Interviewer: The target is a DUF1367 domain-containing protein from Gammaproteobacteria.

Its sequence: MAKQKRTVLLRVTDDGAFVPADDLSKQLLRQRKIRRGDLVSADPKKARNPTAWKRAHKLAQLLIENLDDFTNMDAHSVLKRLQFEADIGCERMDVKVPGYGVVSQRWPKSMSFDQMDEGEFQQVYGQFCQHIIDMYWNGLTQDQIEQMSNLLGVAA

The starting minibinder: SAERDRILKANYDRDMGIIKAKYKRQLDFVRANVGSKKEQKRQLEELTVENSRMSVQAYLKYLRALKQ

This is the structural model for those sequences.
């Protein structure tokens, strides 16, 4: 099963070096155990929507912190679960099973949120929010979910 | 009514101000008094999660009040 990979966001310094752009990017590099002096392969692309991953991550974290259904998950797994349940960004494969015929299966594919323009991202974000409202958090609007997600991770 | 909604919003804003002030004091305390980088990071993360949870709960309290 392919694991969804989050893009590490980098900032180009005045000297042309690439450095982690935010705390999430620093955390991702630490989790991957990339150390000083290591060589890394990269295919850098200019981000079309540099805040997109942070917003998607905050939505997932909102669910983890506030709904029992998600308490023991990480943000990556929450996004994949929402994709699977709501059929958002999924691939399909038909598998012939001897004795049972053809079984259709779907898997959430990796989402390159930072490569979506804002319109594309808002469409996907809205699909996540509508699914959350329908299945887990009745009575909210998308604006209210966004406002709550924006309360996460605020440091004084 | 519009007056009732304005009062409820003001109450929410007051609750959020209290939560934010408490959070700032807690962060300042940990930064000033916990010498281990690892332990400081752990405690700051715990405070951030608790502050996030309290903030969302204050907002949900406000939304429930609007529906009554």
């Amino acid at each position: 099963m392919a694991k969804q990979k989050r893009t590490v966001l980098l900032r180009v310094t005045d000297d042309g070096a690439f450095v982690p752009a935010d705390d999430l990017s620093k955390q991702l590099l630490r989790q991957r155990k990339i150390r000083r002096g290591d060589l890394v392969s990269a295919d850098p692309k200019k981000a079309r929507n540099p805040t997109a991953w942070k917003r998607a991550h905050k939505l997932a974290q909102l669910l983890i912190e506030n709904l029992d259904d998600f308490t023991n998950m990480d943000a990556h797994s929450v996004l994949k679960r929402l994709q699977f349940e709501a059929d958002i960004g999924c691939e399909r494969m038909d598998v012939k099973v001897p004795g049972y015929g053809v079984v259709s299966q779907r898997w959430p594919k990796s989402m390159s949120f930072d490569q979506m323009d804002e319109g594309e991202f808002q469409q996907v974000y809205g699909q996540f929010c509508q699914h959350i409202i329908d299945m887990y958090w009745n009575g909210l609007t998308q604006d209210q979910i966004e406002q709550m997600s924006n309360l996460l991770g605020v440091a004084a | 009514s519009a007056e009732r909604d304005r009062i409820l919003k003001a109450n929410y804003d007051r609750d959020m101000g209290i939560i934010k002030a408490k959070y700032k004091r807690q962060l300042d305390f940990v930064r000033a008094n916990v010498g281990s980088k690892k332990e400081q990071k752990r405690q700051l993360e715990e405070l951030t999660v608790e502050n996030s949870r309290m903030s969302v709960q204050a907002y949900l309290k406000y939304l429930r009040a609007l529906k009554q």

Designer: All the structures and outcomes here are computed rather than measured, so real binding may differ.

Interviewer: The first trial is A21E. Binder A21, in helix 1, has no lasting contact with the target. What happens?

Designer: The mutation is predicted to be tolerated, with essentially no change. Glutamate makes no stable contact either, which probably explains it. The starting design remains the reference, the best so far, on which each trial builds.

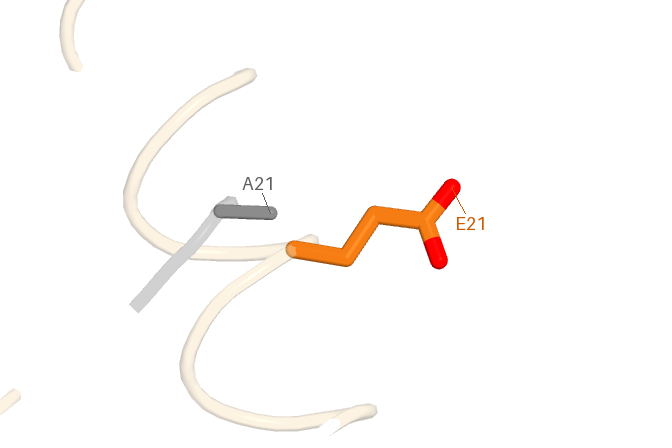
Binder mutation A21E, with the old side chain gray and the new one orange; target residues, blue in close-ups, are too distant to appear. Dashes in these pictures mark polar contacts in a single prediction; some don't hold up in repeat predictions, and the text doesn't count them.

Interviewer: What about K20M/N51E? Neither K20 in helix 1 nor N51 in helix 2 steadily touches the target.

Designer: That is a large predicted loss, and the binder can no longer be placed reliably on the target. The contacts don't explain it, and this trial cannot separate the two mutations.

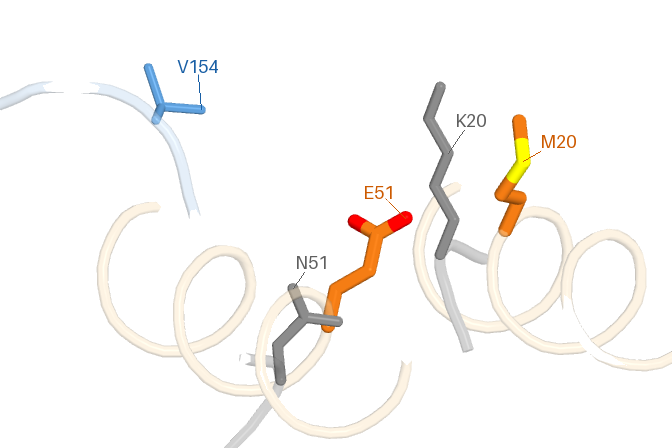
Binder mutations K20M/N51E, with target V154.

Interviewer: Next is Y12F/Y59W. Y12 grazes target L151, while Y59, in helix 2, lies against target Q144, Q147 and M148.

Designer: The pair is predicted to bind far worse, with no dependable bound arrangement. Tryptophan's larger ring may fit poorly against that target helix, though losing the Y12 hydroxyl could also matter.

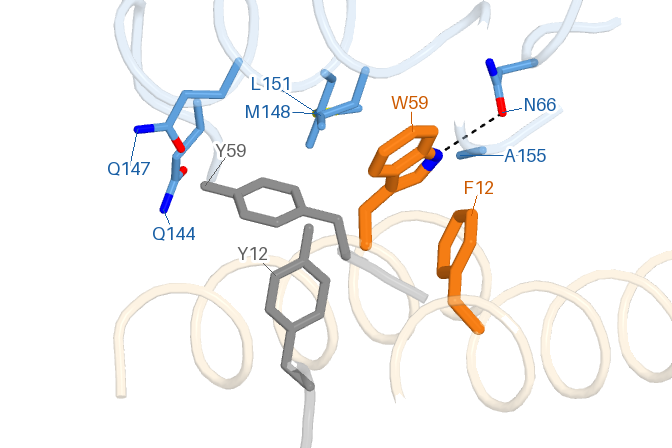
Binder mutations Y12F/Y59W, with target N66, Q144, Q147, M148, L151 and A155.

Interviewer: And V49M/S55T, both in helix 2? V49 brushes target E65, and S55 rests on target L151.

Designer: It underperforms badly in silico, and its placement is uncertain. Methionine adds length, and threonine adds a branch next to the backbone, which helices tend to dislike. Either might disturb the fit.

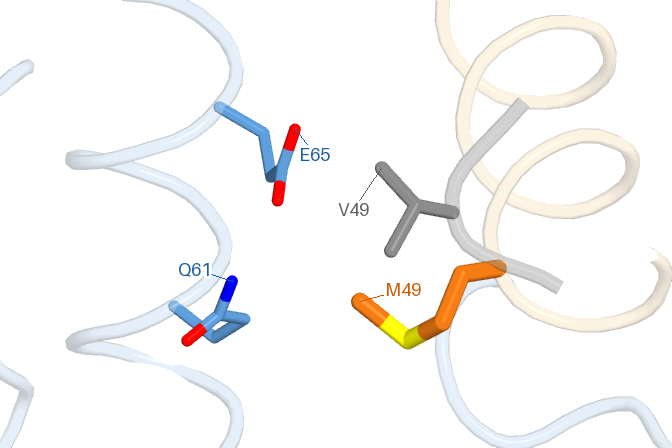
Binder mutation V49M, with target Q61 and E65.

Interviewer: K67, near the end of helix 2, hydrogen-bonds to the backbone of G139 in a target loop. How does K67R fare?

Designer: It is predicted to be damaging, and no trustworthy complex emerges. Arginine keeps the positive charge, so charge alone seems insufficient. Its broad tip may suit that backbone less than lysine's compact amine.

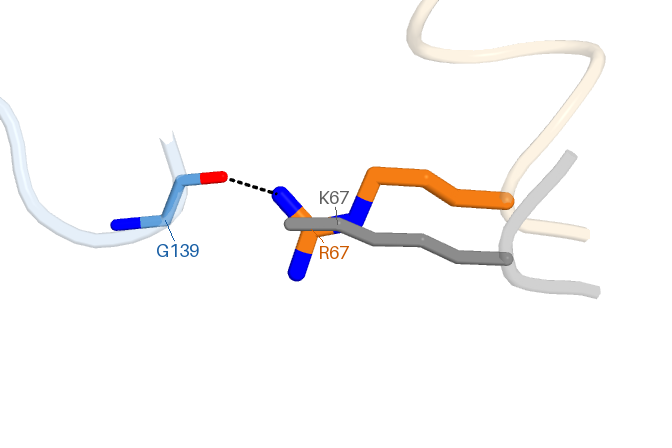
Binder mutation K67R, with target G139.

Interviewer: What does K20M do by itself, replacing a lysine that has no regular partner on the target?

Designer: It is predicted to bind worse, though less severely than K20M/N51E, which suggests N51E adds harm in that pair. The binding geometry is again unresolved, and the contacts offer no reason.

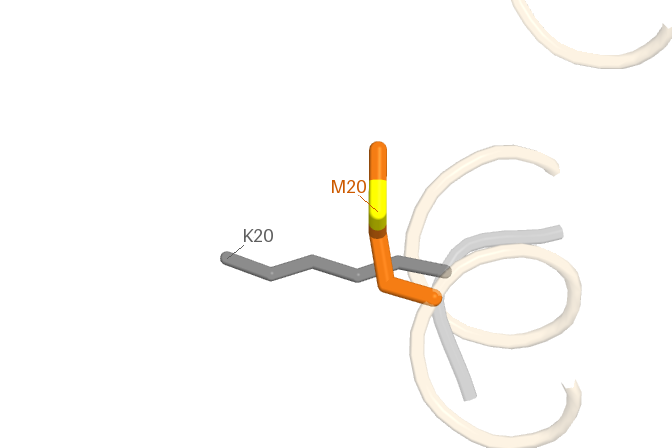
Binder mutation K20M, with no target residue near enough to draw.

Interviewer: Then K67L, at the lysine that bonds to target G139?

Designer: A predicted loss, with no well-defined docking. A leucine side chain cannot donate a hydrogen bond. Since arginine also falls short, I infer that both lysine's amine and its shape matter.

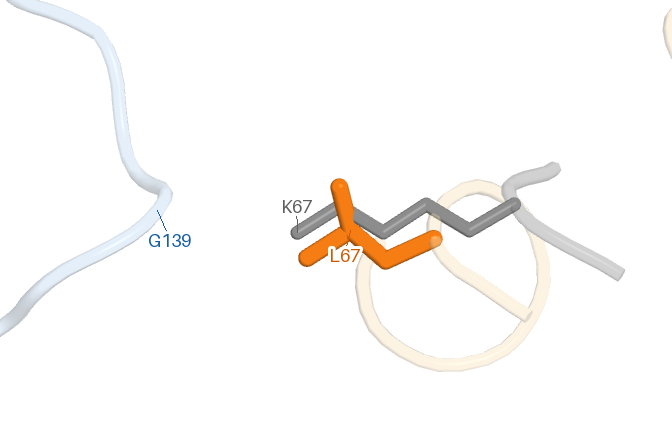
Binder mutation K67L, with target G139.

Interviewer: R31 sits in helix 1 without a persistent target contact. What comes of R31W?

Designer: It is predicted to be very damaging, leaving the binder's position in doubt. The contacts don't account for that. In general, a bulky aromatic replacing a surface charge can favor competing arrangements, but here that is a guess.

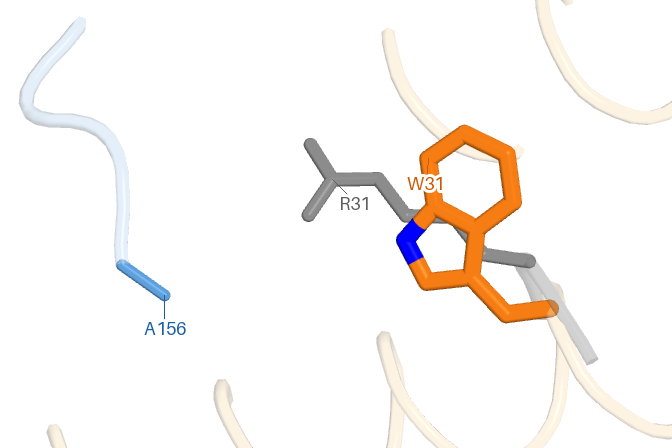
Binder mutation R31W, with target A156.

Interviewer: V56, in helix 2, nestles among target L62, N66 and M148. How about V56L?

Designer: It is predicted to bind far worse, and no convincing complex forms. Leucine is only one carbon larger, but it branches farther from the backbone. The space between those target helices probably fits valine closely.

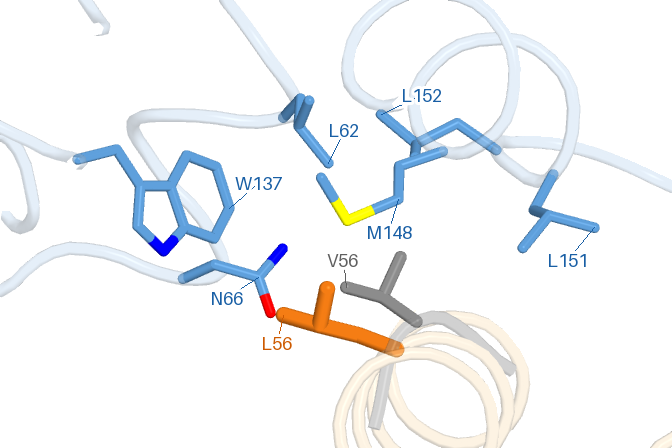
Binder mutation V56L, overlaid on the reference pose, with target L62, N66, W137, M148, L151 and L152.

Interviewer: L63, farther along helix 2, leans on target Q144. How about L63V?

Designer: It outperforms the starting design in silico and becomes the reference. V63 still meets Q144. Elsewhere, binder V49 now sits against target E65, and binder R53 hydrogen-bonds to that glutamate's backbone. The shorter side chain may let the helix settle closer along its length.

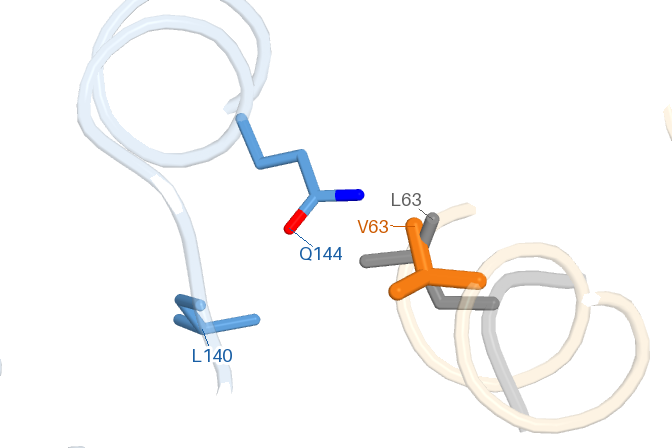
Binder mutation L63V, with target L140 and Q144.

Interviewer: Next is V49I/Y59H. V49 touches target E65, and Y59 covers target Q144, Q147 and M148.

Designer: A large predicted loss, without a reliable binding mode. Histidine is smaller and more polar than tyrosine and may cover that patch poorly, but the added bulk of isoleucine could contribute.

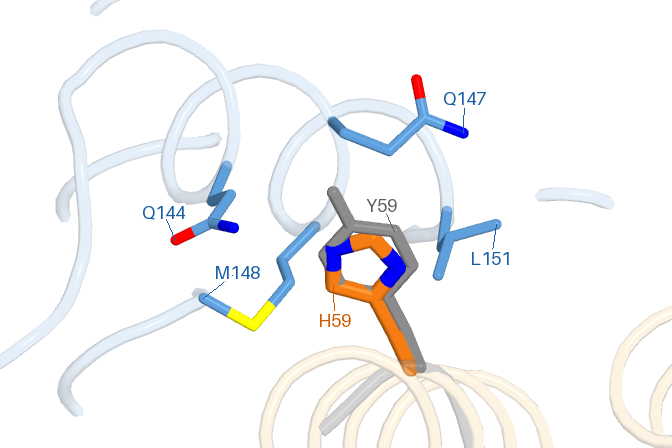
Binder mutation Y59H, overlaid on the reference pose, with target Q144, Q147, M148 and L151.

Interviewer: S52, in helix 2, contacts target L152 and hydrogen-bonds to the backbone of target G153. What does S52R do?

Designer: It is predicted to be advantageous and joins L63V in the reference. R52 gives up the G153 bond, stays against L152 and forms a salt bridge with target E65. Arginine probably suits this spot because its long stem can lie on the leucine while its charged tip reaches the glutamate. Binder K41 also no longer sits near target R30, which may ease repulsion between positive charges.

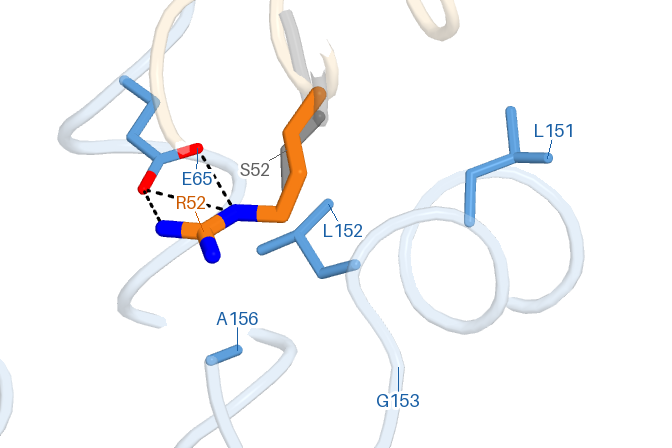
Binder mutation S52R, with target E65, L151, L152, G153 and A156.

Interviewer: And R53M/Y59R? In this reference, R53 only skims target E65 and N66, while Y59 still lies on target Q144, Q147 and M148.

Designer: The pair underperforms by a wide margin in silico, and its contacts cannot be assigned with confidence. A flexible, charged arginine may be a poor substitute for a flat ring, and methionine removes a positive charge near target E65. Their shares are unknown.

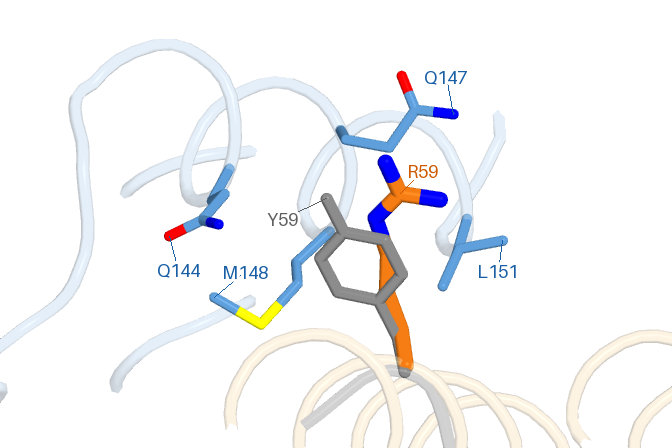
Binder mutation Y59R, overlaid on the reference pose, with target Q144, Q147, M148 and L151.

Interviewer: What about K20M/S55Y? K20 has no steady hold on the target, and S55 rests on target L151.

Designer: That is a predicted gain, and both mutations enter the reference. Y55 spans target L151 and V154, M20 lightly touches V154, and binder V56 now also reaches target W137. The ring plausibly covers nonpolar surface that serine cannot. K20M alone is a predicted loss in the starting design, which points toward the tyrosine, but the background differs and S55Y is not isolated.

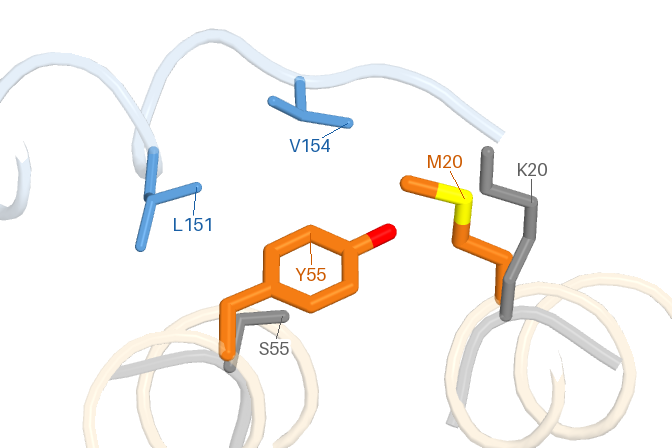
Binder mutations K20M/S55Y, with target L151 and V154.

Interviewer: Next is L27M/Y55T. L27, in helix 1, just reaches target A156, and Y55 lies across target L151 and V154.

Designer: It is predicted to bind worse, so the reference stands. M27 has no consistent contact, T55 only grazes L151, and binder V56 loses target W137. That fits the idea that a large side chain at binder position 55 helps seat the helix, although L27M may share the blame.

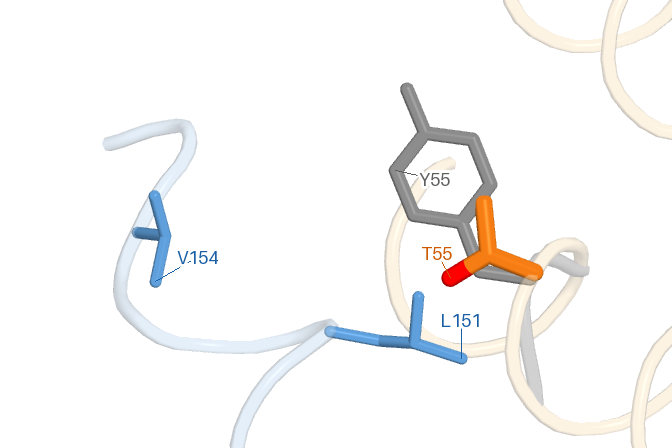
Binder mutation Y55T, with target L151 and V154.

Interviewer: How does V56D/V63S fare? V56 is surrounded by target L62, N66, W137 and M148, and V63 meets target Q144.

Designer: It is predicted to be severely damaging, with no clear placement on the target. Burying aspartate's charge in a mostly nonpolar hollow is likely costly, and serine offers less packing surface than valine. Both could contribute.

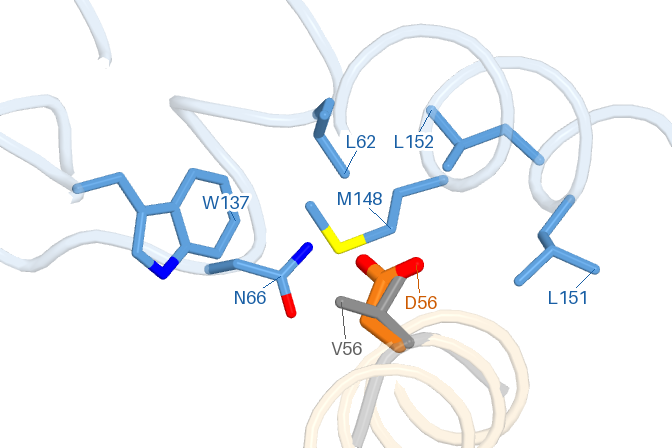
Binder mutation V56D, overlaid on the reference pose, with target L62, N66, W137, M148, L151 and L152.

Interviewer: And Y59M/K67N? Y59 now contacts target Q144, Q147, M148 and L151, and K67 bonds to the backbone of target G139.

Designer: It is predicted to bind far worse, and the modelled complex is unreliable. Methionine lacks the ring's broad face, and asparagine may be too short to reach the loop. I cannot tell which matters more.

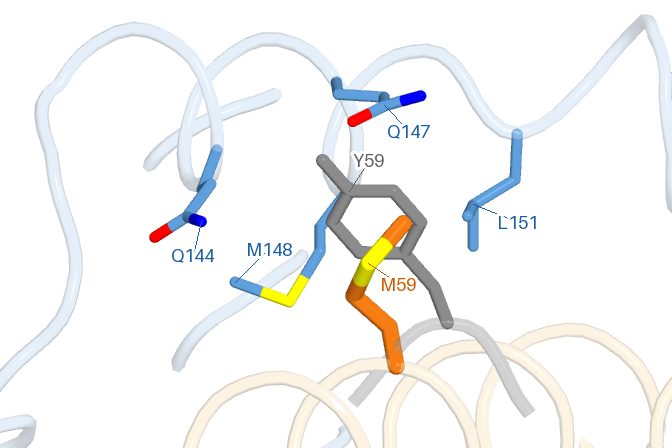
Binder mutation Y59M, with target Q144, Q147, M148 and L151.

Interviewer: Which design comes out best overall?

Designer: The one carrying K20M/S52R/S55Y/L63V. It is predicted to bind far better than the start, and its interface is modelled with confidence.

Its sequence: SAERDRILKANYDRDMGIIMAKYKRQLDFVRANVGSKKEQKRQLEELTVENRRMYVQAYLKYVRALKQ

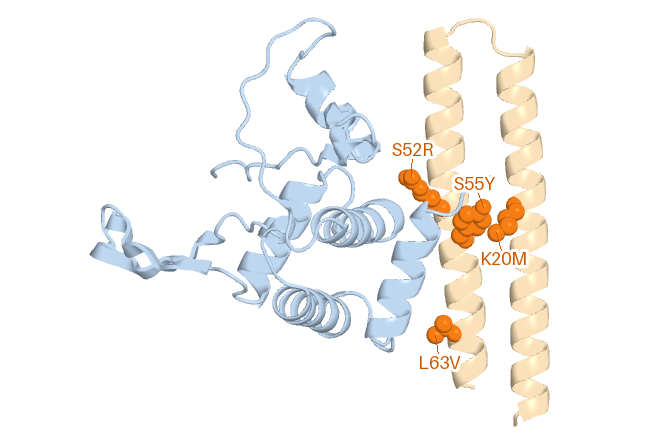
The whole final complex, with the target pale blue, the binder pale orange and the side chains of K20M/S52R/S55Y/L63V as orange spheres.

Interviewer: So what does this target want from a binder?

Designer: The predictions favor an interface carried by helix 2, with a closely fitted nonpolar center. Binder position 56 suits a compact valine among target L62, N66, W137 and M148. Beside it, binder L60, never varied, lies against target W137, L140 and M148. Tyrosines flank them, binder Y59 over target Q144, Q147, M148 and L151, and binder Y55 over target L151 and V154. At binder position 63, valine is favored over leucine. Helix 1 adds Y23 against target A156.

Around that center, the predictions favor long, positive side chains. Binder R52 pairs with target E65 and hydrogen-bonds to the backbone of target L152. Binder R53 bonds to the backbone of E65, which binder V49 also touches, and binder K67 reaches the backbone of target G139.

They argue against leucine at binder position 56 and against replacing K67. A charge at 56, threonine at 55 and substitutes for Y59 also look unfavorable, though that evidence comes only from paired mutations. Even positions without steady target contacts call for care, as the large predicted loss with R31W shows.